The target is a pentapeptide repeat-containing protein from Gammaproteobacteria.

Target sequence: MCNVVMKGCDFSKSRLVINMDDAVCEVATFVRARFLGGGSGVEYGGRRVTFIGCDFTGAVFDRVEFRASTFVDCTFTGAVFKRCDFRGVKFEGGILPLAHQFEFMEVPDLGLC

Starting minibinder sequence: MRRRRGTVTVYRDDDGTVYEATRLEAEDFFIEVYIPEDDLSEYEYTFDLDEDNTITFRRRRRQ

Folding the sequences together gives this model.
């Protein structure tokens, strides 16, 4: 009955097609990685995912969803989110993304003023 | 380089970078990782899945 847990994964500079609903991802590196989504709409990604201590520096999220997912102590320096579905996402701690990093999509609650 | 999947999937990015894929699939989970060709020449990459559904994906510099 255990959901997938990813620990210490190194996805730097990779391209990723993923379906990870309900997974937990701990201490992974996504530096300059790209999450590959749908052609004309949102596809792939994961709902209700928990990322803990992950480095997304320079990562690109391209037409993926992470609805209702939580990013804890993650780093988003230079990350870009294009045409994604991030409704219900929470960002807690770490280096939070800024509103301008979200392009052609609804900006999620960033938790800061 | 040997893939567990029987065929190698090659992907070319808009900037000309060539990637080779590796894939792991489990119940209600799937990941396909495209690794740049230059990194494959420098590093060995290993997927591990243990009995607790814990995945690691690590690289080590080639000797």
């Amino acid at each position: 009955m255990c959901n997938v847990v990813m620990k210490g994964c190194d996805f730097s500079k990779s391209r990723l097609v993923i379906n990870m609903d309900d997974a937990v991802c701990e201490v992974a590196t996504f530096v300059r990685a790209r999450f590959l989504g749908g052609g004309s709409g949102v596809e792939y990604g994961g709902r209700r995912v928990t990322f803990i201590g992950c480095d997304f520096t320079g990562a690109v999220f391209d037409r993926v969803e992470f609805r209702a997912s939580t990013f804890v102590d993650c780093t988003f320096t230079g990350a870009v989110f294009k045409r994604c579905d991030f409704r219900g996402v929470k960002f807690e701690g770490g280096i939070l993304p800024l509103a301008h990093q979200f392009e052609f999509m609804e900006v999620p609650d960033l938790g800061l003023c | 380089m040997r893939r567990r999947r029987g065929t190698v999937t090659v992907y070319r990015d808009d900037d000309g970078t060539v990637y080779e894929a590796t894939r792991l699939e489990a119940e209600d989970f799937f990941i396909e990782v495209y690794i740049p060709e230059d990194d494959l020449s420098e590093y060995e990459y290993t997927f591990d899945l243990d009995e607790d559904n814990t995945i690691t994906f690590r690289r080590r510099r080639r000797q």

All structures and binding effects here come from computation rather than measurement.

## Round 1: position 19

Q: Tyr19, on the binder's second strand, rests against target Arg15 and hydrogen-bonds to it. Should Tyr19 to Trp go forward into affinity maturation?

A: Optional; predicted binding seems unaffected, and the starting design remains the baseline. Tryptophan keeps the packing against target Arg15 but loses the hydrogen bond. Its broader ring may make up the difference.

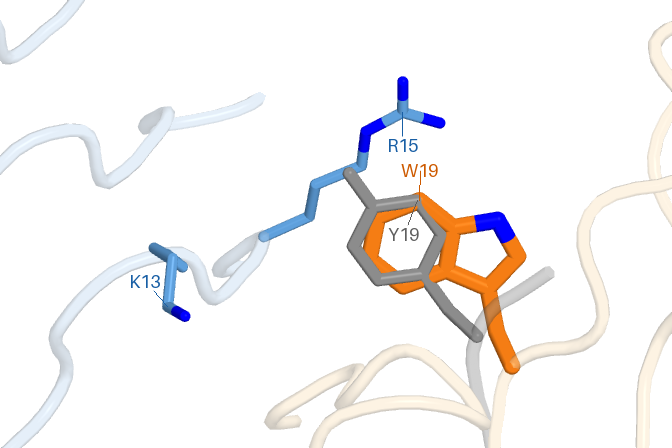
Tyr19 to Trp near target Lys13 and Arg15, with the old side chain gray, the new one orange and target residues blue. Only one of the repeated predictions is pictured each time, with dashes for its possible hydrogen bonds; the text goes by what most predictions agree on, which may be fewer bonds.

## Round 2: positions 13, 32 and 55

Q: Binder Asp13 forms a salt bridge with target Arg15, and binder Glu32 pairs backbones with target Val17. Binder Ile55 covers target Val4 and Met6 while pairing backbones with target Val5 and Lys7. Is binding increased, decreased or unchanged by Asp13 to Glu, Glu32 to Gly and Ile55 to Ser?

A: Decreased, and greatly, in the prediction. No reliable bound arrangement emerges. Glycine may loosen its strand and serine may uncover a hydrophobic patch, but the effects cannot be separated.

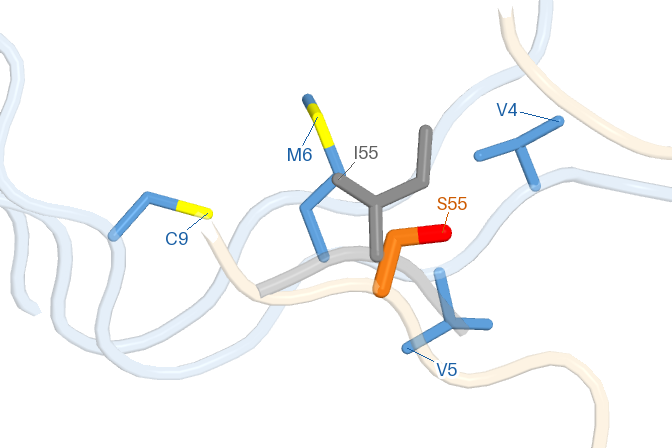
Ile55 to Ser, with target Val4, Val5, Met6 and Cys9.

## Round 3: positions 45, 49 and 55

Q: On the binder's fourth strand, Tyr45 grazes target Asp10 and Leu49 has no lasting contact; on its fifth, Ile55 covers target Val4 and Met6. Where do Tyr45 to Ala, Leu49 to Glu and Ile55 to Val together belong: stronger binder, weaker binder or no change?

A: Weaker binder, as modelled. Valine preserves the contacts at position 55, but binder Pro36 and Asp39 let go of target Lys13. Removing large hydrophobic side chains from the fourth strand may disturb the fold supporting the interface.

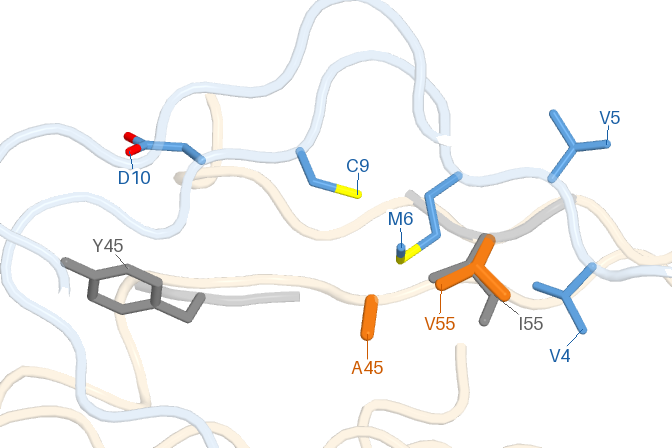
Ile55 to Val and Tyr45 to Ala, with target Val4, Val5, Met6, Cys9 and Asp10.

## Round 4: positions 19, 28 and 34

Q: Binder Tyr19 and Tyr34 both lie against target Arg15, and binder Asp28, in a loop, brushes target Asn19. Can you help me work out how Tyr19 to Phe, Asp28 to Val and Tyr34 to Arg affect recognition?

A: Predicted recognition looks essentially the same, so the baseline stays. Binder Phe19 loses contact, Val28 gains a backbone hydrogen bond to target Asn19, and Arg34 keeps both packing and backbone pairing with target Arg15. Small gains and losses may cancel.

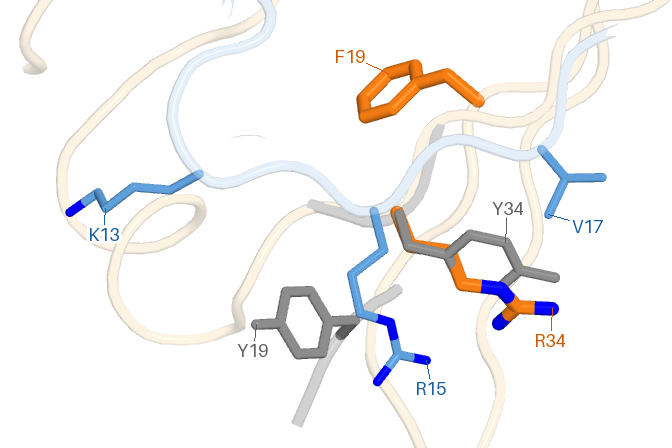
Tyr34 to Arg and Tyr19 to Phe, with target Lys13, Arg15 and Val17.

## Round 5: position 33

Q: Val33, on the binder's third strand, nestles against target Phe11 and Leu16. What does Val33 to Glu do to binding?

A: It sharply weakens predicted binding, leaving no trustworthy model of the complex. The likely reason is the cost of stripping water from a charged group to bury it among hydrophobic side chains.

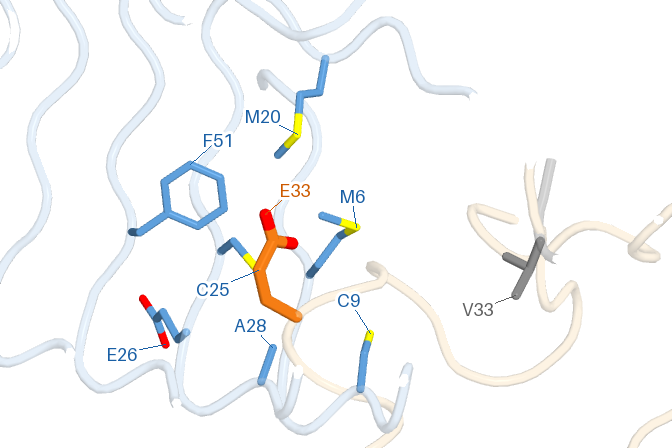
Val33 to Glu laid onto the baseline's pose, with target Met6, Cys9, Met20, Cys25, Glu26, Ala28 and Phe51.

## Round 6: position 55

Q: Binder Ile55 sits against target Val4 and Met6. Does Ile55 to Val alone strengthen the binder's hold?

A: Yes, it strengthens predicted binding and joins the baseline. Valine keeps the packing and backbone pairing, while binder Arg58 gains a hydrogen bond to the backbone of target Lys7. The smaller side chain, still well suited to a strand, may let the chains settle together. This suggests that round 3 suffered from one or both of its other replacements.

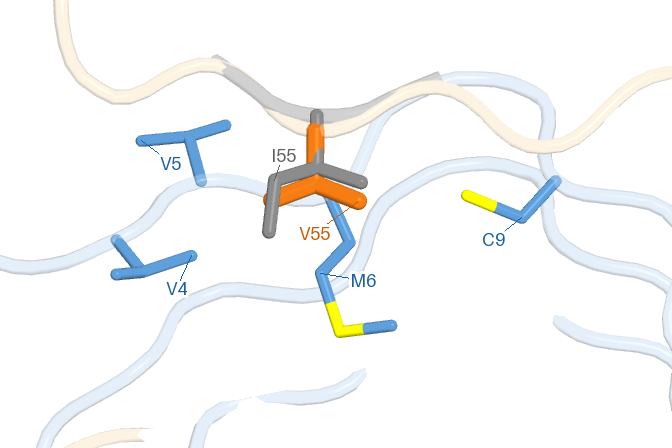
Ile55 to Val, with target Val4, Val5, Met6 and Cys9.

## Round 7: positions 19, 32 and 41

Q: Binder Tyr19 contacts target Arg15, binder Glu32 pairs backbones with target Val17, and Ser41, in the binder's helix, has no regular partner. Should Tyr19 to Trp, Glu32 to Ala and Ser41 to Val go into affinity maturation?

A: Yes; they seem to boost predicted binding greatly, and all three enter the baseline. Binder Trp19 spans target Ser14 and Arg15, Ala32 keeps the backbone pairing, and Val41 stays off the interface. Binder Arg5 now forms a salt bridge with target Glu43 and binder Thr7 meets target Val17, though the bridge from binder Asp39 to target Lys13 disappears. Since tryptophan alone changes little in round 1, it may need a different setting, perhaps the room left by alanine.

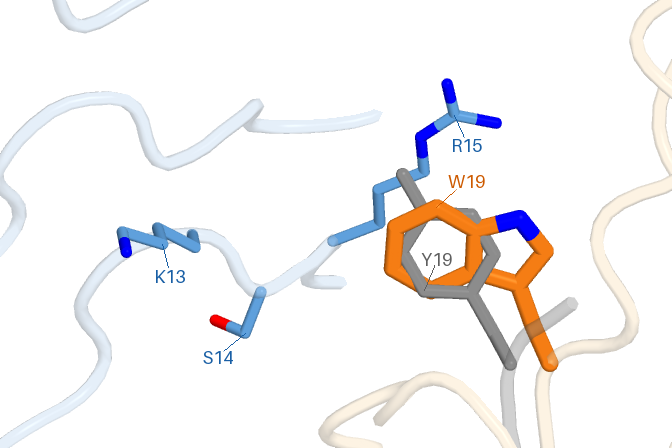
Tyr19 to Trp, with target Lys13, Ser14 and Arg15.

## Round 8: positions 21, 28 and 52

Q: In the binder, strand residue Ala21 and loop residue Asp52 make no lasting target contact, while Asp28 skims target Asn19. Would you class binding after Ala21 to Val, Asp28 to Asn and Asp52 to Gly as increased, decreased or unchanged?

A: Decreased, by a large computed margin. Binder Asn28 only brushes target Asn19 and Asp21, while binder Arg5 and Thr7 lose target Glu43 and Val17. An indirect disturbance of their loop seems plausible.

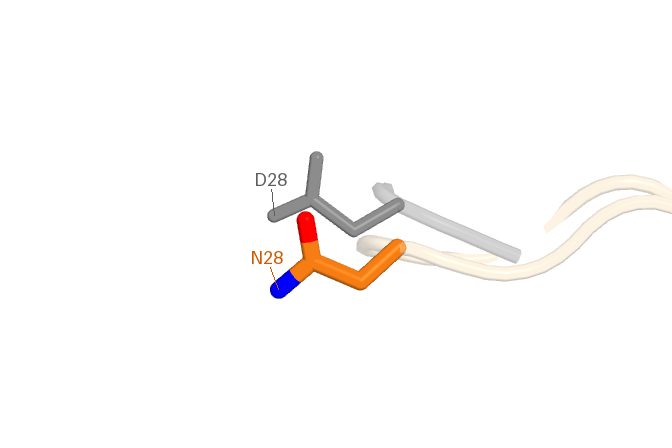
Asp28 to Asn, with no target residue near enough to draw.

## Round 9: position 54

Q: Thr54, on the binder's fifth strand, leans on target Lys7. Which bin takes Thr54 to Asp: stronger binder, weaker binder or no change?

A: A much weaker binder is predicted. Aspartate adds a salt bridge to target Lys7, yet binder Arg5 and Thr7 lose their partners. Aspartate suits strands less well than threonine, which may cost more than the charge pair returns.

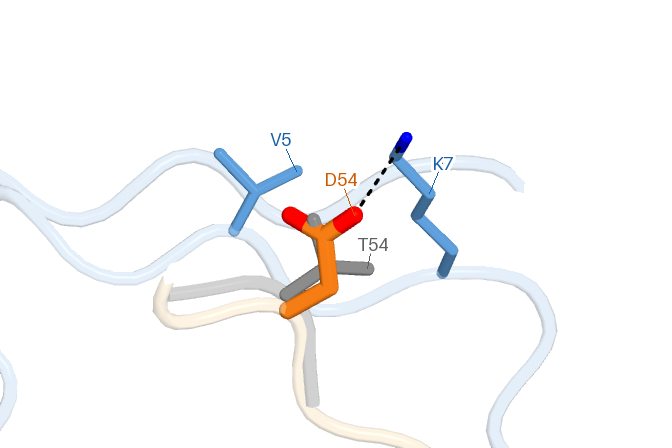
Thr54 to Asp, with target Val5 and Lys7.

## Round 10: positions 36, 38 and 52

Q: Pro36 on the binder's third strand, Asp38 in its helix and Asp52 in a loop all lack persistent target contacts in this baseline. I wonder, how do Pro36 to Lys, Asp38 to Ser and Asp52 to Gly affect recognition?

A: Recognition is predicted to suffer. None of the new residues engages the target, but binder Tyr11 loses its hydrogen bond to target Arg15, and binder Phe47 leaves target Phe11. The effect probably travels through the binder's own structure.

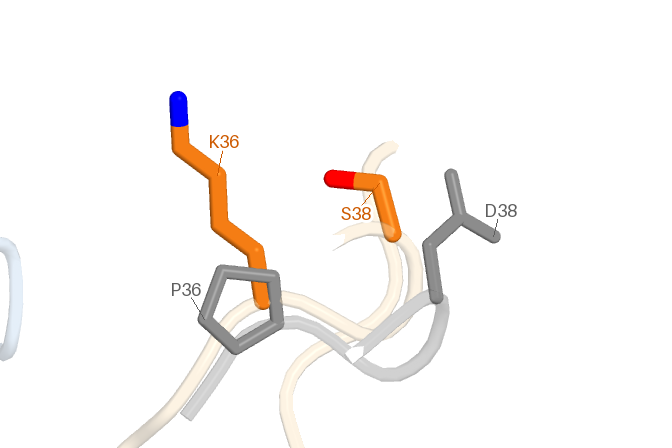
Pro36 to Lys and Asp38 to Ser, with no target residue near enough to draw.

## Round 11: positions 4, 53 and 57

Q: Binder Arg4 grazes target Asn19, binder Asn53 hydrogen-bonds to the backbones of target Cys2 and Val5, and binder Phe57 covers target Cys9 and Phe11. What do Arg4 to Val, Asn53 to Asp and Phe57 to Trp do to binding?

A: They weaken modelled binding severely. Binder Trp57 keeps the packing and adds backbone pairing with target Asp10, but binder Val4 makes no stable contact and Asp53 releases target Cys2. Aspartate lacks asparagine's side-chain hydrogen-bond donor, which may contribute. Binder Arg5 and Thr7 also disengage.

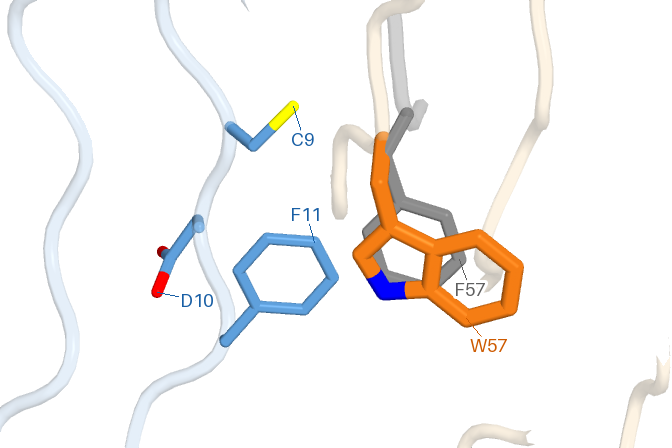
Phe57 to Trp, with target Cys9, Asp10 and Phe11.

## Round 12: positions 28, 35 and 44

Q: Binder Asp28 and Ile35 lightly touch target Asn19 and Ser14, respectively, while binder Glu44 has no regular partner. Do Asp28 to Asn, Ile35 to Val and Glu44 to Asp strengthen the hold?

A: No, predicted binding gets weaker. Binder Asn28 remains marginal, and Val35 and Asp44 make no lasting contact. Binder Trp19 loses target Ser14 and binder Arg5 loses target Glu43, suggesting that even conservative replacements can unsettle contacts elsewhere.

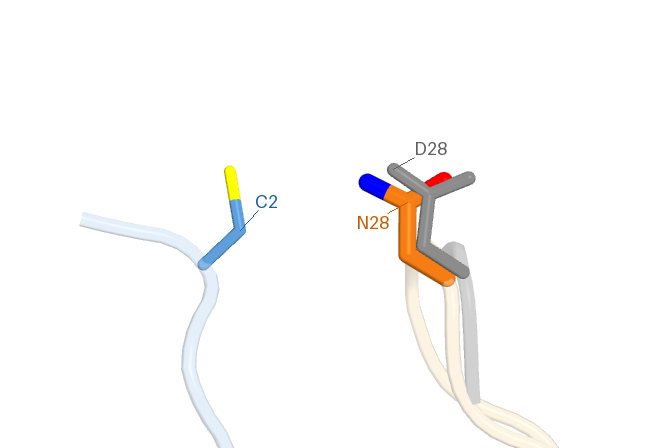
Asp28 to Asn, with target Cys2.

## Round 13: positions 19, 22 and 44

Q: Binder Trp19 lies across target Ser14 and Arg15, whereas binder strand residues Thr22 and Glu44 are off the interface. Should Trp19 to Tyr, Thr22 to Glu and Glu44 to Asp go into affinity maturation?

A: No; they seem to undermine predicted binding badly. Tyrosine hydrogen-bonds to target Arg15 but gives up target Ser14, and the other new residues remain uninvolved. Binder Arg5 and Tyr11 lose their partners too. The smaller ring may support this arrangement less well.

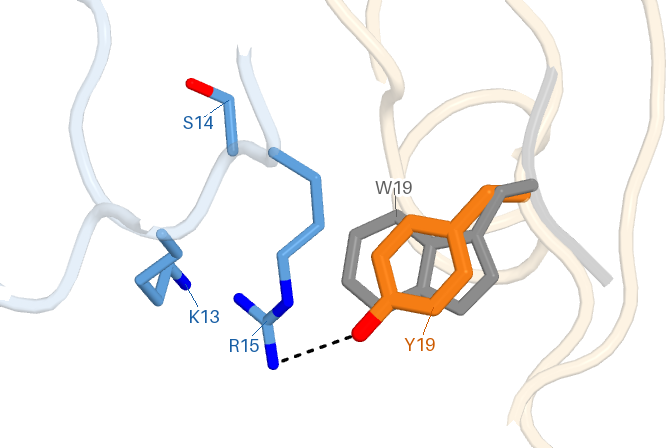
Trp19 to Tyr, with target Lys13, Ser14 and Arg15.

## Round 14: positions 19, 32 and 34

Q: Binder Trp19 and Tyr34 both press on target Arg15, and binder Ala32 pairs backbones with target Val17. Is binding increased, decreased or unchanged by Trp19 to Tyr, Ala32 to Glu and Tyr34 to Phe?

A: Decreased, steeply, in the model. Binder Glu32 and Phe34 preserve their predecessors' contacts, but Tyr19 misses target Ser14, and binder Arg5 and Thr7 detach. Binder Asp39 regains its bridge to target Lys13, apparently too little to offset undoing much of round 7.

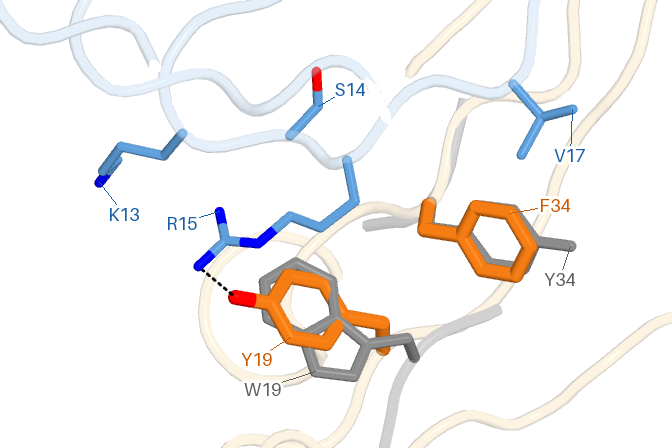
Tyr34 to Phe and Trp19 to Tyr, with target Lys13, Ser14, Arg15 and Val17.

## Round 15: position 19

Q: Binder Trp19 covers target Ser14 and Arg15. How would you sort Trp19 to Tyr alone: stronger binder, weaker binder or no change?

A: A far weaker binder, by prediction. Tyrosine restores the hydrogen bond to target Arg15, but contact with target Ser14 vanishes, as do those of binder Arg5 and Thr7. This isolates tryptophan's importance in this baseline. Given round 1, its larger surface seems to pay off only alongside one or more of the other retained replacements.

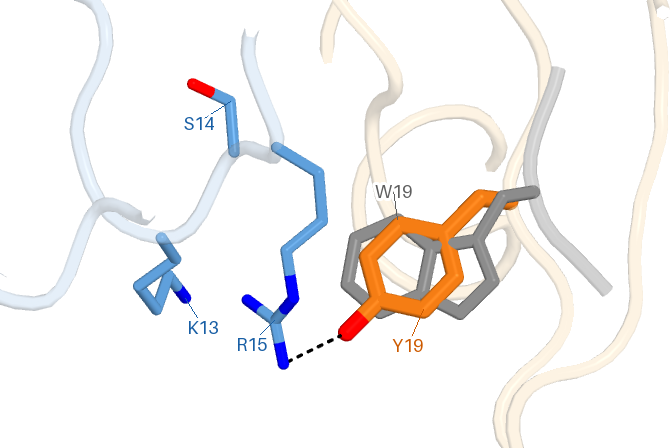
Trp19 to Tyr, with target Lys13, Ser14 and Arg15.

## Round 16: position 36

Q: Binder Pro36, just before the helix, has no persistent target contact. Could you help me understand how Pro36 to Lys alone affects recognition?

A: Computed recognition suffers. Lysine finds no partner, and binder Arg5, Thr7 and Phe47 lose packing against the target. Local contacts do not explain this; proline's rigidity may help shape the binder.

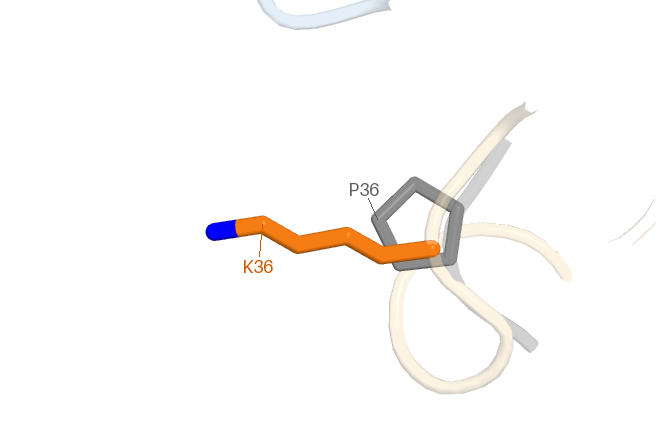
Pro36 to Lys, with no target residue near enough to draw.

## Round 17: positions 31, 34 and 35

Q: Along the binder's third strand, Ile31 fits against target Phe11 and Ile18, Tyr34 rests on target Arg15, and Ile35 skims target Ser14. What do Ile31 to Tyr, Tyr34 to Arg and Ile35 to His do to binding?

A: They are expected to weaken it drastically, and the binder cannot be placed reliably. Arginine at 34 is tolerated in round 4, so suspicion falls on the others, particularly a bulky tyrosine crowding the hydrophobic site at 31.

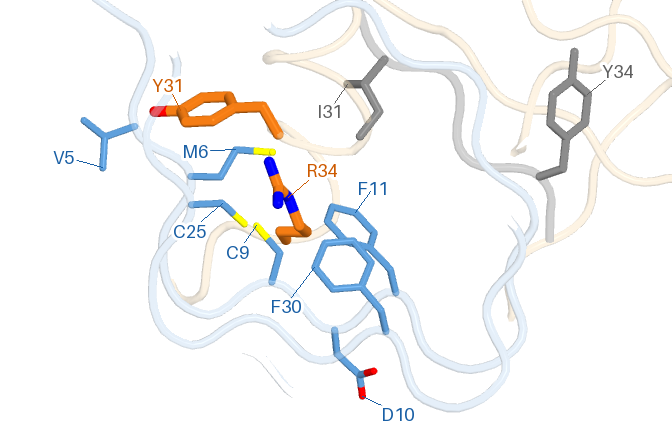
Tyr34 to Arg and Ile31 to Tyr laid onto the baseline's pose, with target Val5, Met6, Cys9, Asp10, Phe11, Cys25 and Phe30.

## Round 18: positions 5, 7 and 34

Q: Binder Arg5 bridges to target Glu43, binder Thr7 touches target Val17, and binder Tyr34 lies on target Arg15. Do Arg5 to Tyr, Thr7 to Gly and Tyr34 to Gln strengthen the hold?

A: No, predicted binding gets much weaker, and the binder shifts. Its Gln34 retains the contacts with target Arg15, but neither Tyr5 nor Gly7 engages. Losing the loop's charge pair and packing is a likely cause.

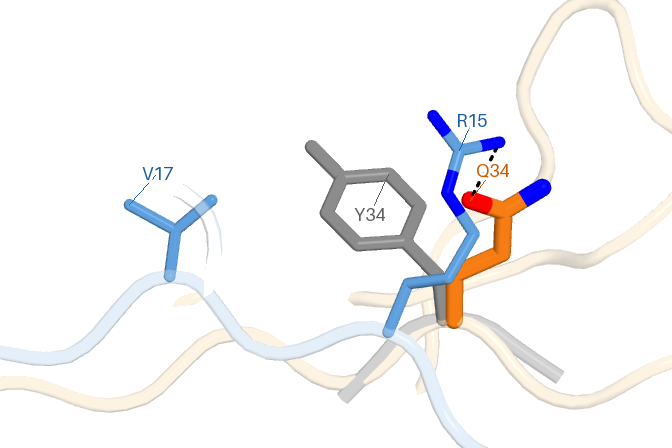
Tyr34 to Gln, with target Arg15 and Val17.

## What the predictions favor

The best design comes from round 7 and is predicted to bind far better than the start. It carries Tyr19 to Trp, Glu32 to Ala, Ser41 to Val and Ile55 to Val.

Final sequence: MRRRRGTVTVYRDDDGTVWEATRLEAEDFFIAVYIPEDDLVEYEYTFDLDEDNTVTFRRRRRQ

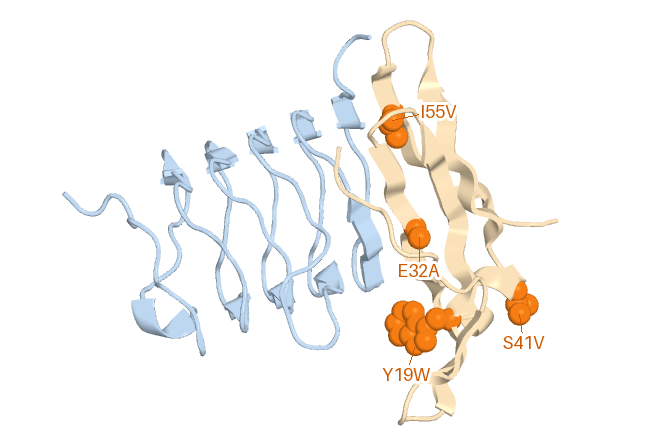
The whole final complex, with the target pale blue, the binder pale orange and side chains that differ from the start as orange spheres.

The predictions favor a binder whose third and fifth strands pair backbones with the target and present well-fitting hydrophobic side chains. Binder Phe29 covers target Val4, Met6 and Met20, while binder Ile31, Val33, Phe47 and Phe57 gather around target Phe11. At binder position 55, valine is preferred to isoleucine.

Around that core, they favor binder Trp19 over target Ser14 and Arg15, in the company of Ala32 and Val41, whose separate contributions are unknown. Binder Tyr11 and Asp13 give target Arg15 polar partners, while position 34 keeps its contacts with several side chains. Contacts from binder Arg5 to target Glu43 and binder Thr7 to target Val17 accompany the largest gain and often vanish in setbacks. Binder Arg2 adds salt bridges to target Asp21 and Glu65, though it is never varied.

The predictions disfavor burying a negative charge at binder position 33, trading Thr54 for aspartate despite the added salt bridge, and replacing Pro36 with lysine. Less certainly, because they come with other replacements, tyrosine at 31, glycine at 32 and serine at 55 also look best avoided.